# Side-chain preferences of a minibinder against UPF0250 protein A8O14_10930

The surface that the binder covers on UPF0250 protein A8O14_10930, from Pseudomonadota, is built mainly from β-strands that expose methionine, isoleucine and leucine side chains. A polar loop borders these strands, and a helix contributes to an adjoining aromatic patch. The 90-residue minibinder meets this surface with its first helix and several loops and strands.

Target sequence: MAEEKSLIEYPSLFPIKVMGKNNPEYLPAIIHIAKQFDPTFDESKVEQRLSKDGNYLGITLPITATSREQLDELYRTLSTHPLVSIVL

Starting binder sequence: SDKDYDELWFMVKFTGPGLLKIEDGEVRLAPEAKKDRVETTVGVLKVILDKLGDDKYRLAVTNYAGKDKFAVFTIDKDDIVVSAEMSSDQ

Structure prediction before any mutation:
């Protein structure tokens, strides 16, 4: 008897790199967005790096990607955030 | 501007070694990148470097969502980036 499985065929770790101005509201906002799109998001695994002069903060979000639709919407949400300069 | 340079520096640092490298705190154009055009992929990023003149280049990075980020920069005689201007086009 075949077991029916989820239609999500590509669960994978998808690190998303976000660059934005070094602002105290920036990191909490990006983490909040990550949690909205990934219920399994582990914020203890977030990596942070400052730019040379400290004007920008880089955040690596260890997202569990579950679908193309999830990734597309997450990238759109991050890219339109006022404090975000670059989403890689 | 100073912010544009810092943003380029960070983009290079964040994407790792490649067409541009961080050496002694400065951004240097790699010797293998001194061509009319270099196209490559870094993870999910599409990267294109175009030579615009003797010491002027344009870096284009396209992310997963198809959004582009551009840097137009100049190098000195030692291939060190001395100025940059960042922009986004869609």
């Amino acid at each position: 008897m075949a077991e029916e499985k989820s239609l999500i065929e590509y669960p994978s770790l998808f690190p998303i790199k976000v660059m934005g101005k070094n602002n105290p509201e920036y990191l909490p906002a990006i983490i909040h967005i990550a949690k909205q799109f990934d219920p399994t998001f582990d914020e203890s695994k977030v990596e942070q790096r400052l730019s040379k002069d400290g004007n920008y903060l880089g955040i690596t979000l260890p997202i569990t990607a579950t679908s193309r639709e999830q990734l597309d919407e997450l990238y759109r949400t991050l890219s339109t955030h006022p404090l975000v300069s670059i989403v890689l | 501007s100073d912010k544009d340079y810092d943003e380029l520096w960070f983009m290079v640092k964040f994407t790792g070694p490649g067409l541009l490298k961080i050496e002694d705190g400065e951004v240097r154009l790699a010797p293998e990148a001194k061509k009319d055009r270099v196209e490559t992929t870094v993870g999910v990023l599409k990267v294109i470097l175009d030579k615009l003149g003797d010491d002027k280049y344009r870096l284009a990075v396209t992310n997963y969502a198809g959004k582009d980020k551009f840097a137009v920069f100049t190098i000195d005689k030692d291939d060190i980036v001395v100025s940059a201007e960042m922009s986004s086009d869609q």

Every structure and every effect on binding described here comes from computation rather than experiment.

## Round 1: F10L

The binder is altered by F10L, and its predicted grip on the target is greatly tightened. In the binder's first helix, Phe10 lies against target Met19, Arg49, Leu50, Ser51, Tyr56, Leu57 and Gly58. Leucine keeps all but Leu50 and Gly58, while binder Glu7 and Lys69 gain hydrogen bonds to target Ser85. The smaller side chain may let the helix settle more comfortably. F10L is carried forward.

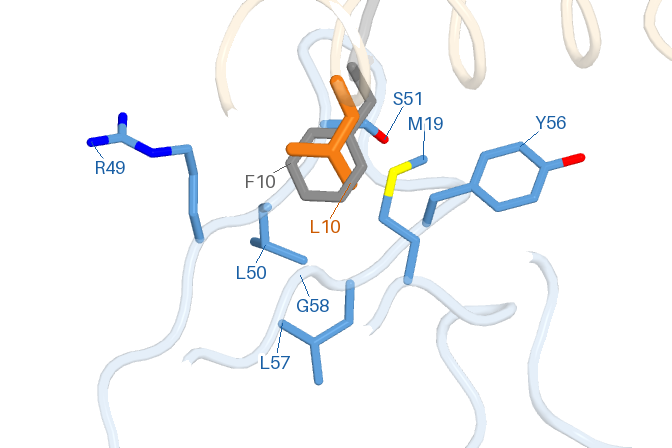
F10L, with the old side chain in gray, the new in orange, and target residues including Met19, Tyr56 and Leu57 in blue. Here and below, any dashes link polar atoms that lie close in one sampled model; the text follows the consensus of the predictions, so the two can differ.

## Round 2: L10W

The L10W variant is predicted to bind far more loosely than the best design so far. Tryptophan keeps target Met19 and reaches Gly58 and Leu88, but leaves Arg49, Ser51, Tyr56 and Leu57. The backbone hydrogen bond between binder Phe14 and target Lys17 also disappears, suggesting that the bulky indole displaces the helix. Leu10 stays.

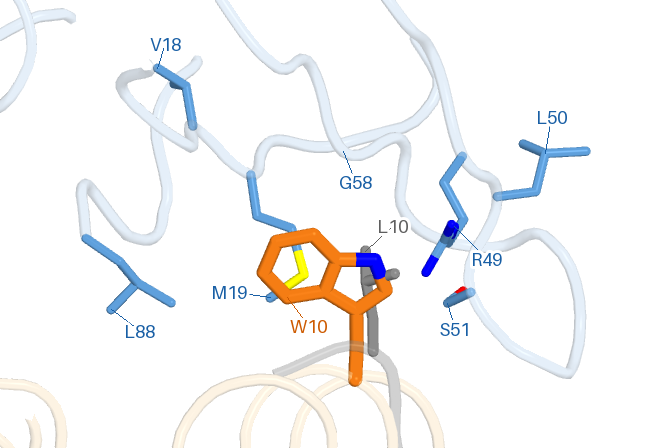
L10W beside target Met19, Gly58 and Leu88.

## Round 3: L10S

Introducing L10S is expected to lower binding sharply. Of leucine's partners on the target, serine retains only Met19 and Ser51. It is probably too short and polar to cover this site, so reducing size is not enough in itself. The mutation is dropped.

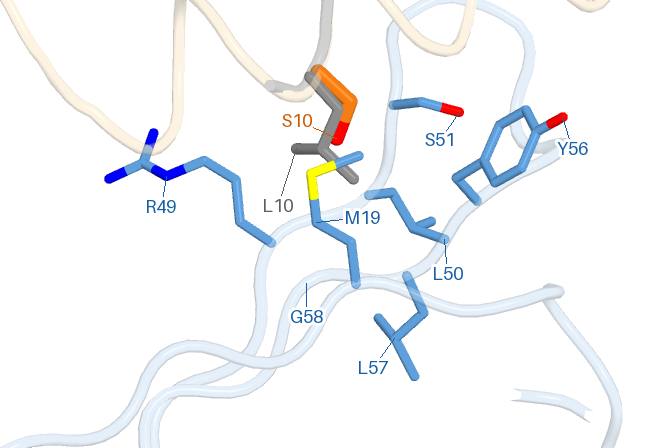
L10S beside target Met19, Ser51 and Tyr56.

## Round 4: D6N + E7L

With D6N + E7L, predicted binding is about unchanged. Binder Asp6 hydrogen-bonds to target Ser51, Asn55 and the loop backbone from Lys52 to Asn55. Asparagine keeps part of this network and replaces the like-charge approach to target Asp53 with a hydrogen bond. Binder Leu7 trades glutamate's hydrogen bonds to target Tyr56 and Ser85 for packing against Met19, Tyr56, Ser85 and Ile86. Gains and losses may cancel, and the pair is not adopted.

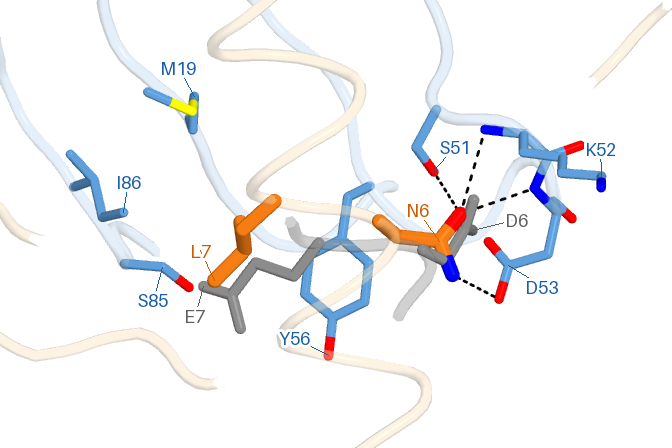
D6N + E7L with target Ser51, Asp53, Tyr56, Ser85 and Ile86.

## Round 5: E7D + E26A

The binder is altered by E7D + E26A, which greatly loosens its modelled grip. The shorter Asp7 loses the hydrogen bonds to target Tyr56 and Ser85 and rests against nonpolar Met19 and Ile86, a poor setting for a charge. In the binder's second strand, Ala26 gives up the salt bridge to target Lys52. Binder Asp6 also loses part of its hold on the loop. Either mutation could be responsible, and neither is kept.

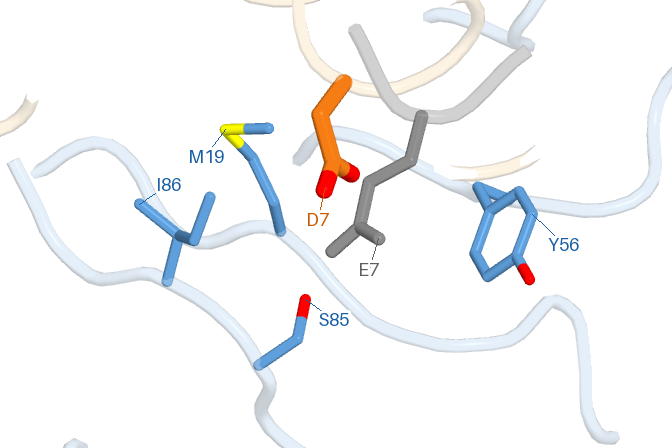
E7D with target Met19, Tyr56, Ser85 and Ile86.

## Round 6: W9Y + A65F

The W9Y + A65F variant is computed to bind more loosely than the best design so far. Binder Tyr9 touches target Ser51 and Lys52, as tryptophan does. In a binder loop, Phe65 extends alanine's contact with target Tyr75 to Phe14, Leu71 and Asp72. The contacts do not explain the decline, and the pair is set aside.

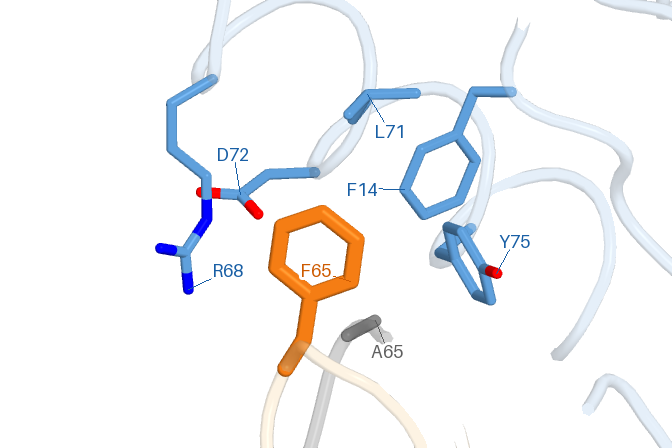
A65F near target Phe14, Leu71, Asp72 and Tyr75, with the old binder laid onto the new pose.

## Round 7: L10Y

Introducing L10Y lowers predicted binding substantially. Tyrosine reaches target Gly58 but loses Tyr56 and Leu57, and binder Phe14 loses its backbone hydrogen bond to target Lys17 and its packing against Met19 and Gly58. Since phenylalanine, tryptophan and tyrosine all trail leucine, an aromatic ring appears to fit this site poorly. Leu10 is retained.

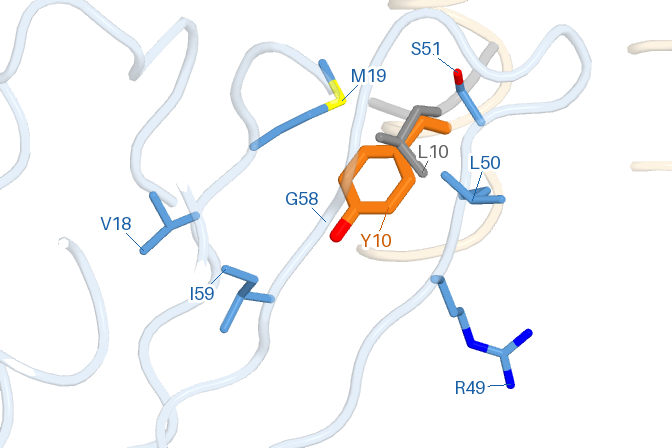
L10Y among target Met19, Arg49, Ser51 and Gly58.

## Round 8: T15Y

If T15Y were made, binding would be expected to stay much the same. Thr15, in the binder's first helix, only grazes target Leu88, whereas tyrosine rests against it. The added contact may matter little because other binder residues already cover that leucine. Thr15 remains.

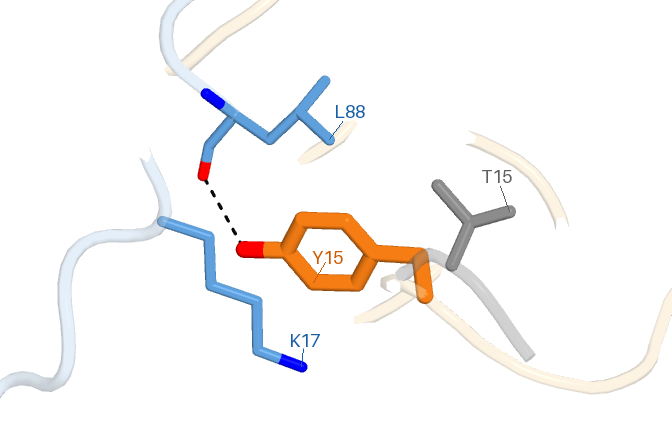
T15Y beside target Lys17 and Leu88.

## Round 9: K69Y

The binder is altered by K69Y, and its predicted hold is tightened. Lys69, in the binder's sixth strand, hydrogen-bonds to target Ser85 and touches Ile86. Tyrosine gives up the Ser85 bond but keeps Ile86, packs against Val87 and hydrogen-bonds to its backbone. A ring tipped with a hydroxyl plausibly suits a strand offering both nonpolar side chains and an accessible backbone. K69Y joins F10L.

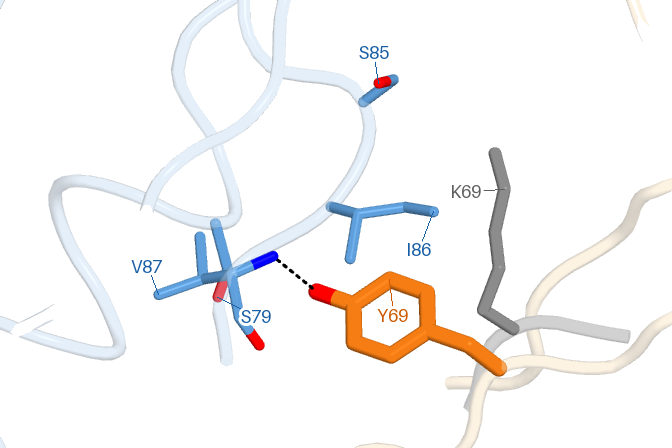
K69Y with target Ser85, Ile86 and Val87.

## Round 10: K67R

The K67R variant is predicted to bind on par with the best design so far. Also in the binder's sixth strand, Lys67 scarcely reaches target Ser79, while arginine makes fuller contact. Both are long and positively charged, and the site seems peripheral. The mutation is not carried forward.

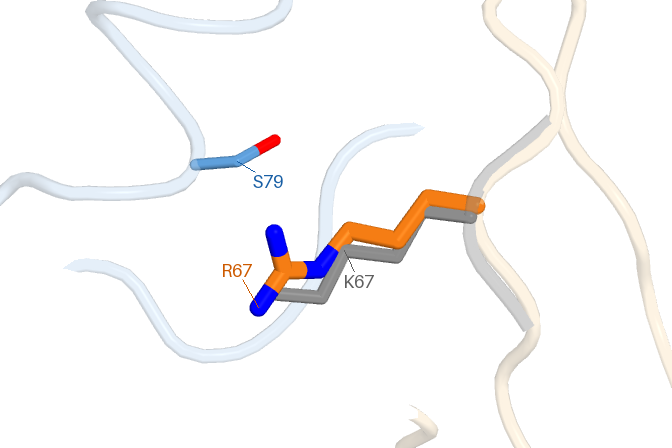
K67R beside target Ser79.

## Round 11: K3I + Y64D

Introducing K3I + Y64D is predicted to lower binding severely. Beforehand, binder Lys3 touches target Asn55, and binder Tyr64 reaches from its loop to target Lys5, Ile8, Phe14, Leu71 and Tyr75. The variant cannot be placed reliably on the target, so its contacts are unknown. A small carboxylate would probably suit this largely nonpolar patch poorly, although the two mutations cannot be separated. Both are discarded.

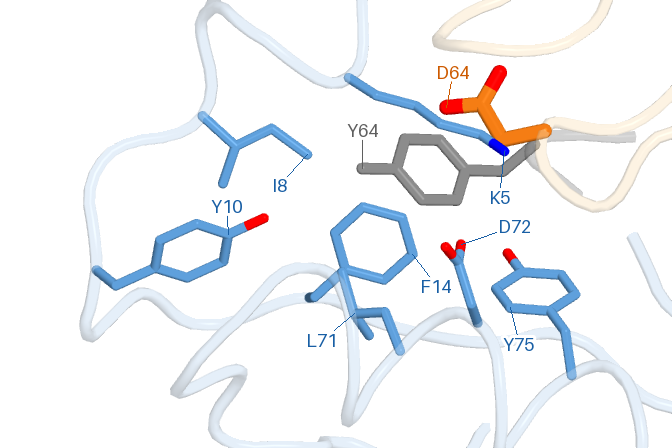
Y64D near target Ile8, Phe14, Leu71 and Tyr75, with the variant laid onto the earlier design's pose.

## Round 12: D6Y

If D6Y were made, binding would be expected to suffer badly. Tyrosine lies against target Ser51, Lys52, Asp53 and Tyr56 but makes none of aspartate's hydrogen bonds to the loop. The salt bridge from binder Glu26 to target Lys52 is also lost. The loop appears to prefer a compact hydrogen-bond acceptor, even one sharing the charge of its Asp53. Binder Asp6 stays.

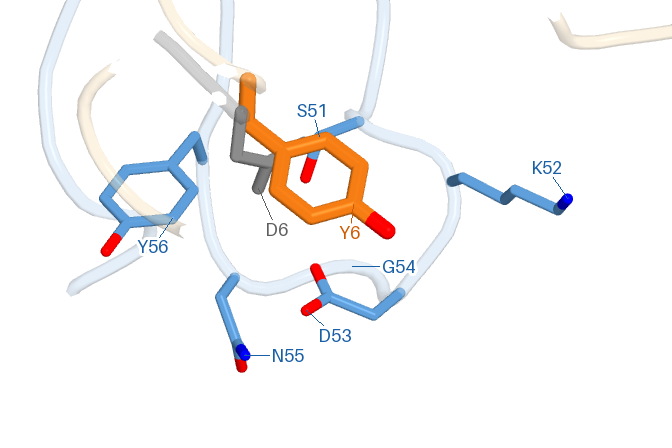
D6Y against the target segment from Ser51 to Tyr56.

## Round 13: F14D + N63M

The binder is altered by F14D + N63M, leaving its computed grip far looser. Binder Phe14 covers target Lys17, Met19, Gly58, Ile59 and Leu88, whereas aspartate hardly reaches the surface and loses the backbone hydrogen bond to Lys17. In the binder's fifth strand, Met63 still meets target Tyr75 and Leu88 but lacks asparagine's hydrogen bond to the Val87 backbone. Lost packing and lost hydrogen bonds may both contribute. Neither mutation is retained.

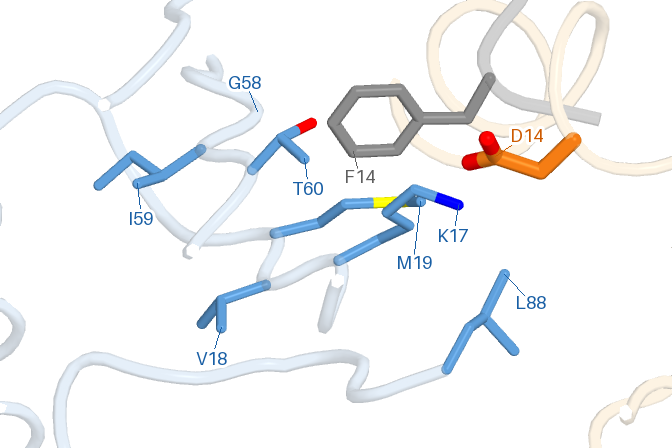
F14D over target Lys17, Met19, Gly58, Ile59 and Leu88.

## Round 14: K67I

The K67I variant is modelled as binding about as well as the best design so far. Like lysine, isoleucine only brushes target Ser79, which suggests that neither charge nor shape matters much here. The binder keeps Lys67.

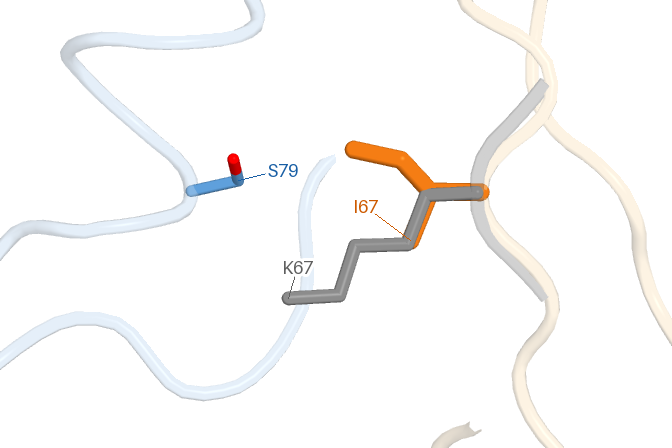
K67I beside target Ser79.

## Round 15: A65E + Y69V

Introducing A65E + Y69V lowers predicted binding. Binder Glu65 touches target Tyr75, as alanine does. Binder Val69 keeps target Ile86 but loses both the packing and the backbone hydrogen bond at Val87. Valine's short reach is a plausible cause, though the new charge at position 65 may share the cost. The pair is dropped.

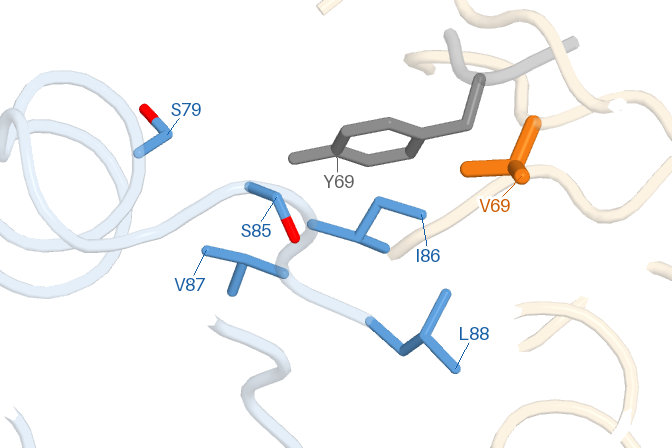
Y69V with target Ile86, Val87 and Leu88.

## Round 16: K3D + D6L

If K3D + D6L were made, binding would be expected to weaken greatly. Binder Asp3 exchanges lysine's contact with target Asn55 for packing against Tyr56 and a salt bridge to Lys21. Binder Leu6 stays beside target Ser51, Asp53 and Tyr56, but its side chain cannot hydrogen-bond. As with D6Y, losing the polar network is the likely explanation, although K3D is not tested alone. Neither is kept.

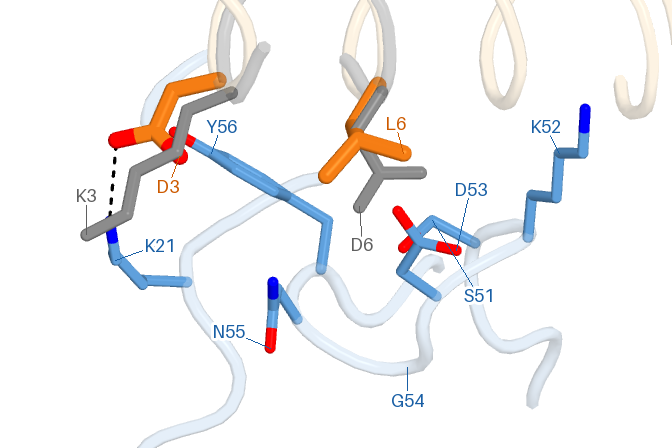
K3D + D6L with target Lys21, Ser51, Asp53, Asn55 and Tyr56.

## Round 17: E7L + F14M

The binder is altered by E7L + F14M, and its modelled grip is tightened. Leu7 replaces glutamate's hydrogen bond to target Ser85 with packing and keeps Tyr56 and Ile86. Binder Met14 preserves the backbone hydrogen bond to target Lys17 and all of phenylalanine's packing partners except Leu88, while binder Leu10 gains target Gly58. An uncharged residue at position 7 and a flexible one at 14 may seat the helix better. Neither can be credited alone, and both are carried forward.

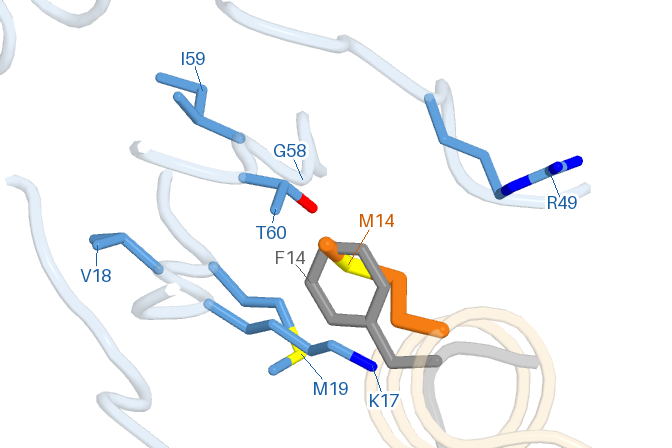
F14M over target Lys17, Met19, Gly58 and Ile59.

## Round 18: N63D + Y69F

The N63D + Y69F variant is predicted to bind far more loosely than the best design so far. Binder Asn63 and Tyr69 each hydrogen-bond to the backbone of target Val87, and neither replacement does. Asp63 also withdraws from target Tyr75 and Leu88, while Phe69 keeps only Ile86. Both mutations roughly preserve shape while removing a hydrogen-bond donor, which may explain the loss, along with the added charge. Neither is adopted.

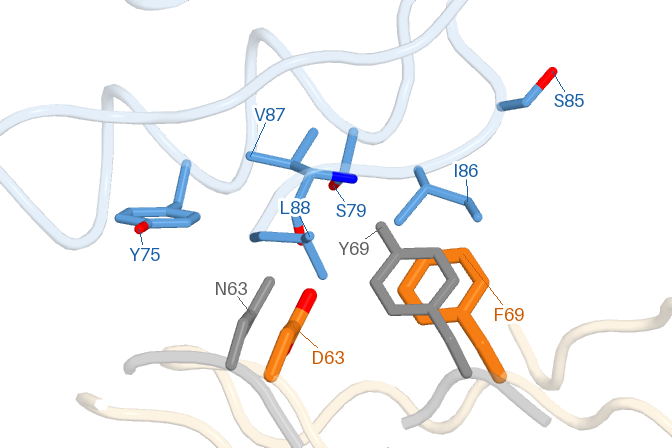
N63D + Y69F with target Tyr75, Ile86, Val87 and Leu88.

## The resulting design and what the target favors

The best design overall is that of round 17. It carries E7L + F10L + F14M + K69Y, is predicted to bind far better than the starting sequence, and has a confidently modelled interface.

Final binder sequence: SDKDYDLLWLMVKMTGPGLLKIEDGEVRLAPEAKKDRVETTVGVLKVILDKLGDDKYRLAVTNYAGKDYFAVFTIDKDDIVVSAEMSSDQ

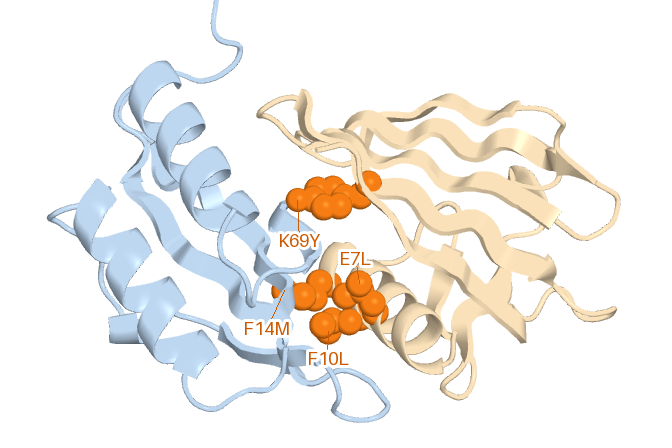
The whole final complex, with the target in pale blue, the binder in pale orange and the side chains that differ from the start as orange spheres.

Over the target's strands, the predictions favor a helix bearing medium-sized nonpolar side chains. The clearest case is leucine at binder position 10, against target Met19, Tyr56 and Leu57, where aromatic rings and serine fare far worse. Leucine at position 7 and methionine at 14 are favored as a pair.

Around this core, the predictions favor precise polar contacts. Binder position 6 needs a small hydrogen-bonding residue such as aspartate for the target loop from Ser51 to Asn55, while binder Glu26 pairs with target Lys52. Binder Asn63 and Tyr69 hold the backbone of target Val87, and binder Tyr64 covers the patch formed by target Phe14, Leu71 and Tyr75. The support for positions 26, 63 and 64 comes only from paired mutations.

The predictions argue against bulky or nonpolar residues at position 6, aspartate facing nonpolar surface, and removal of the hydrogen bonds to target Val87. Positions 15 and 67 tolerate the substitutions tried, and extra contact there brings no clear predicted gain.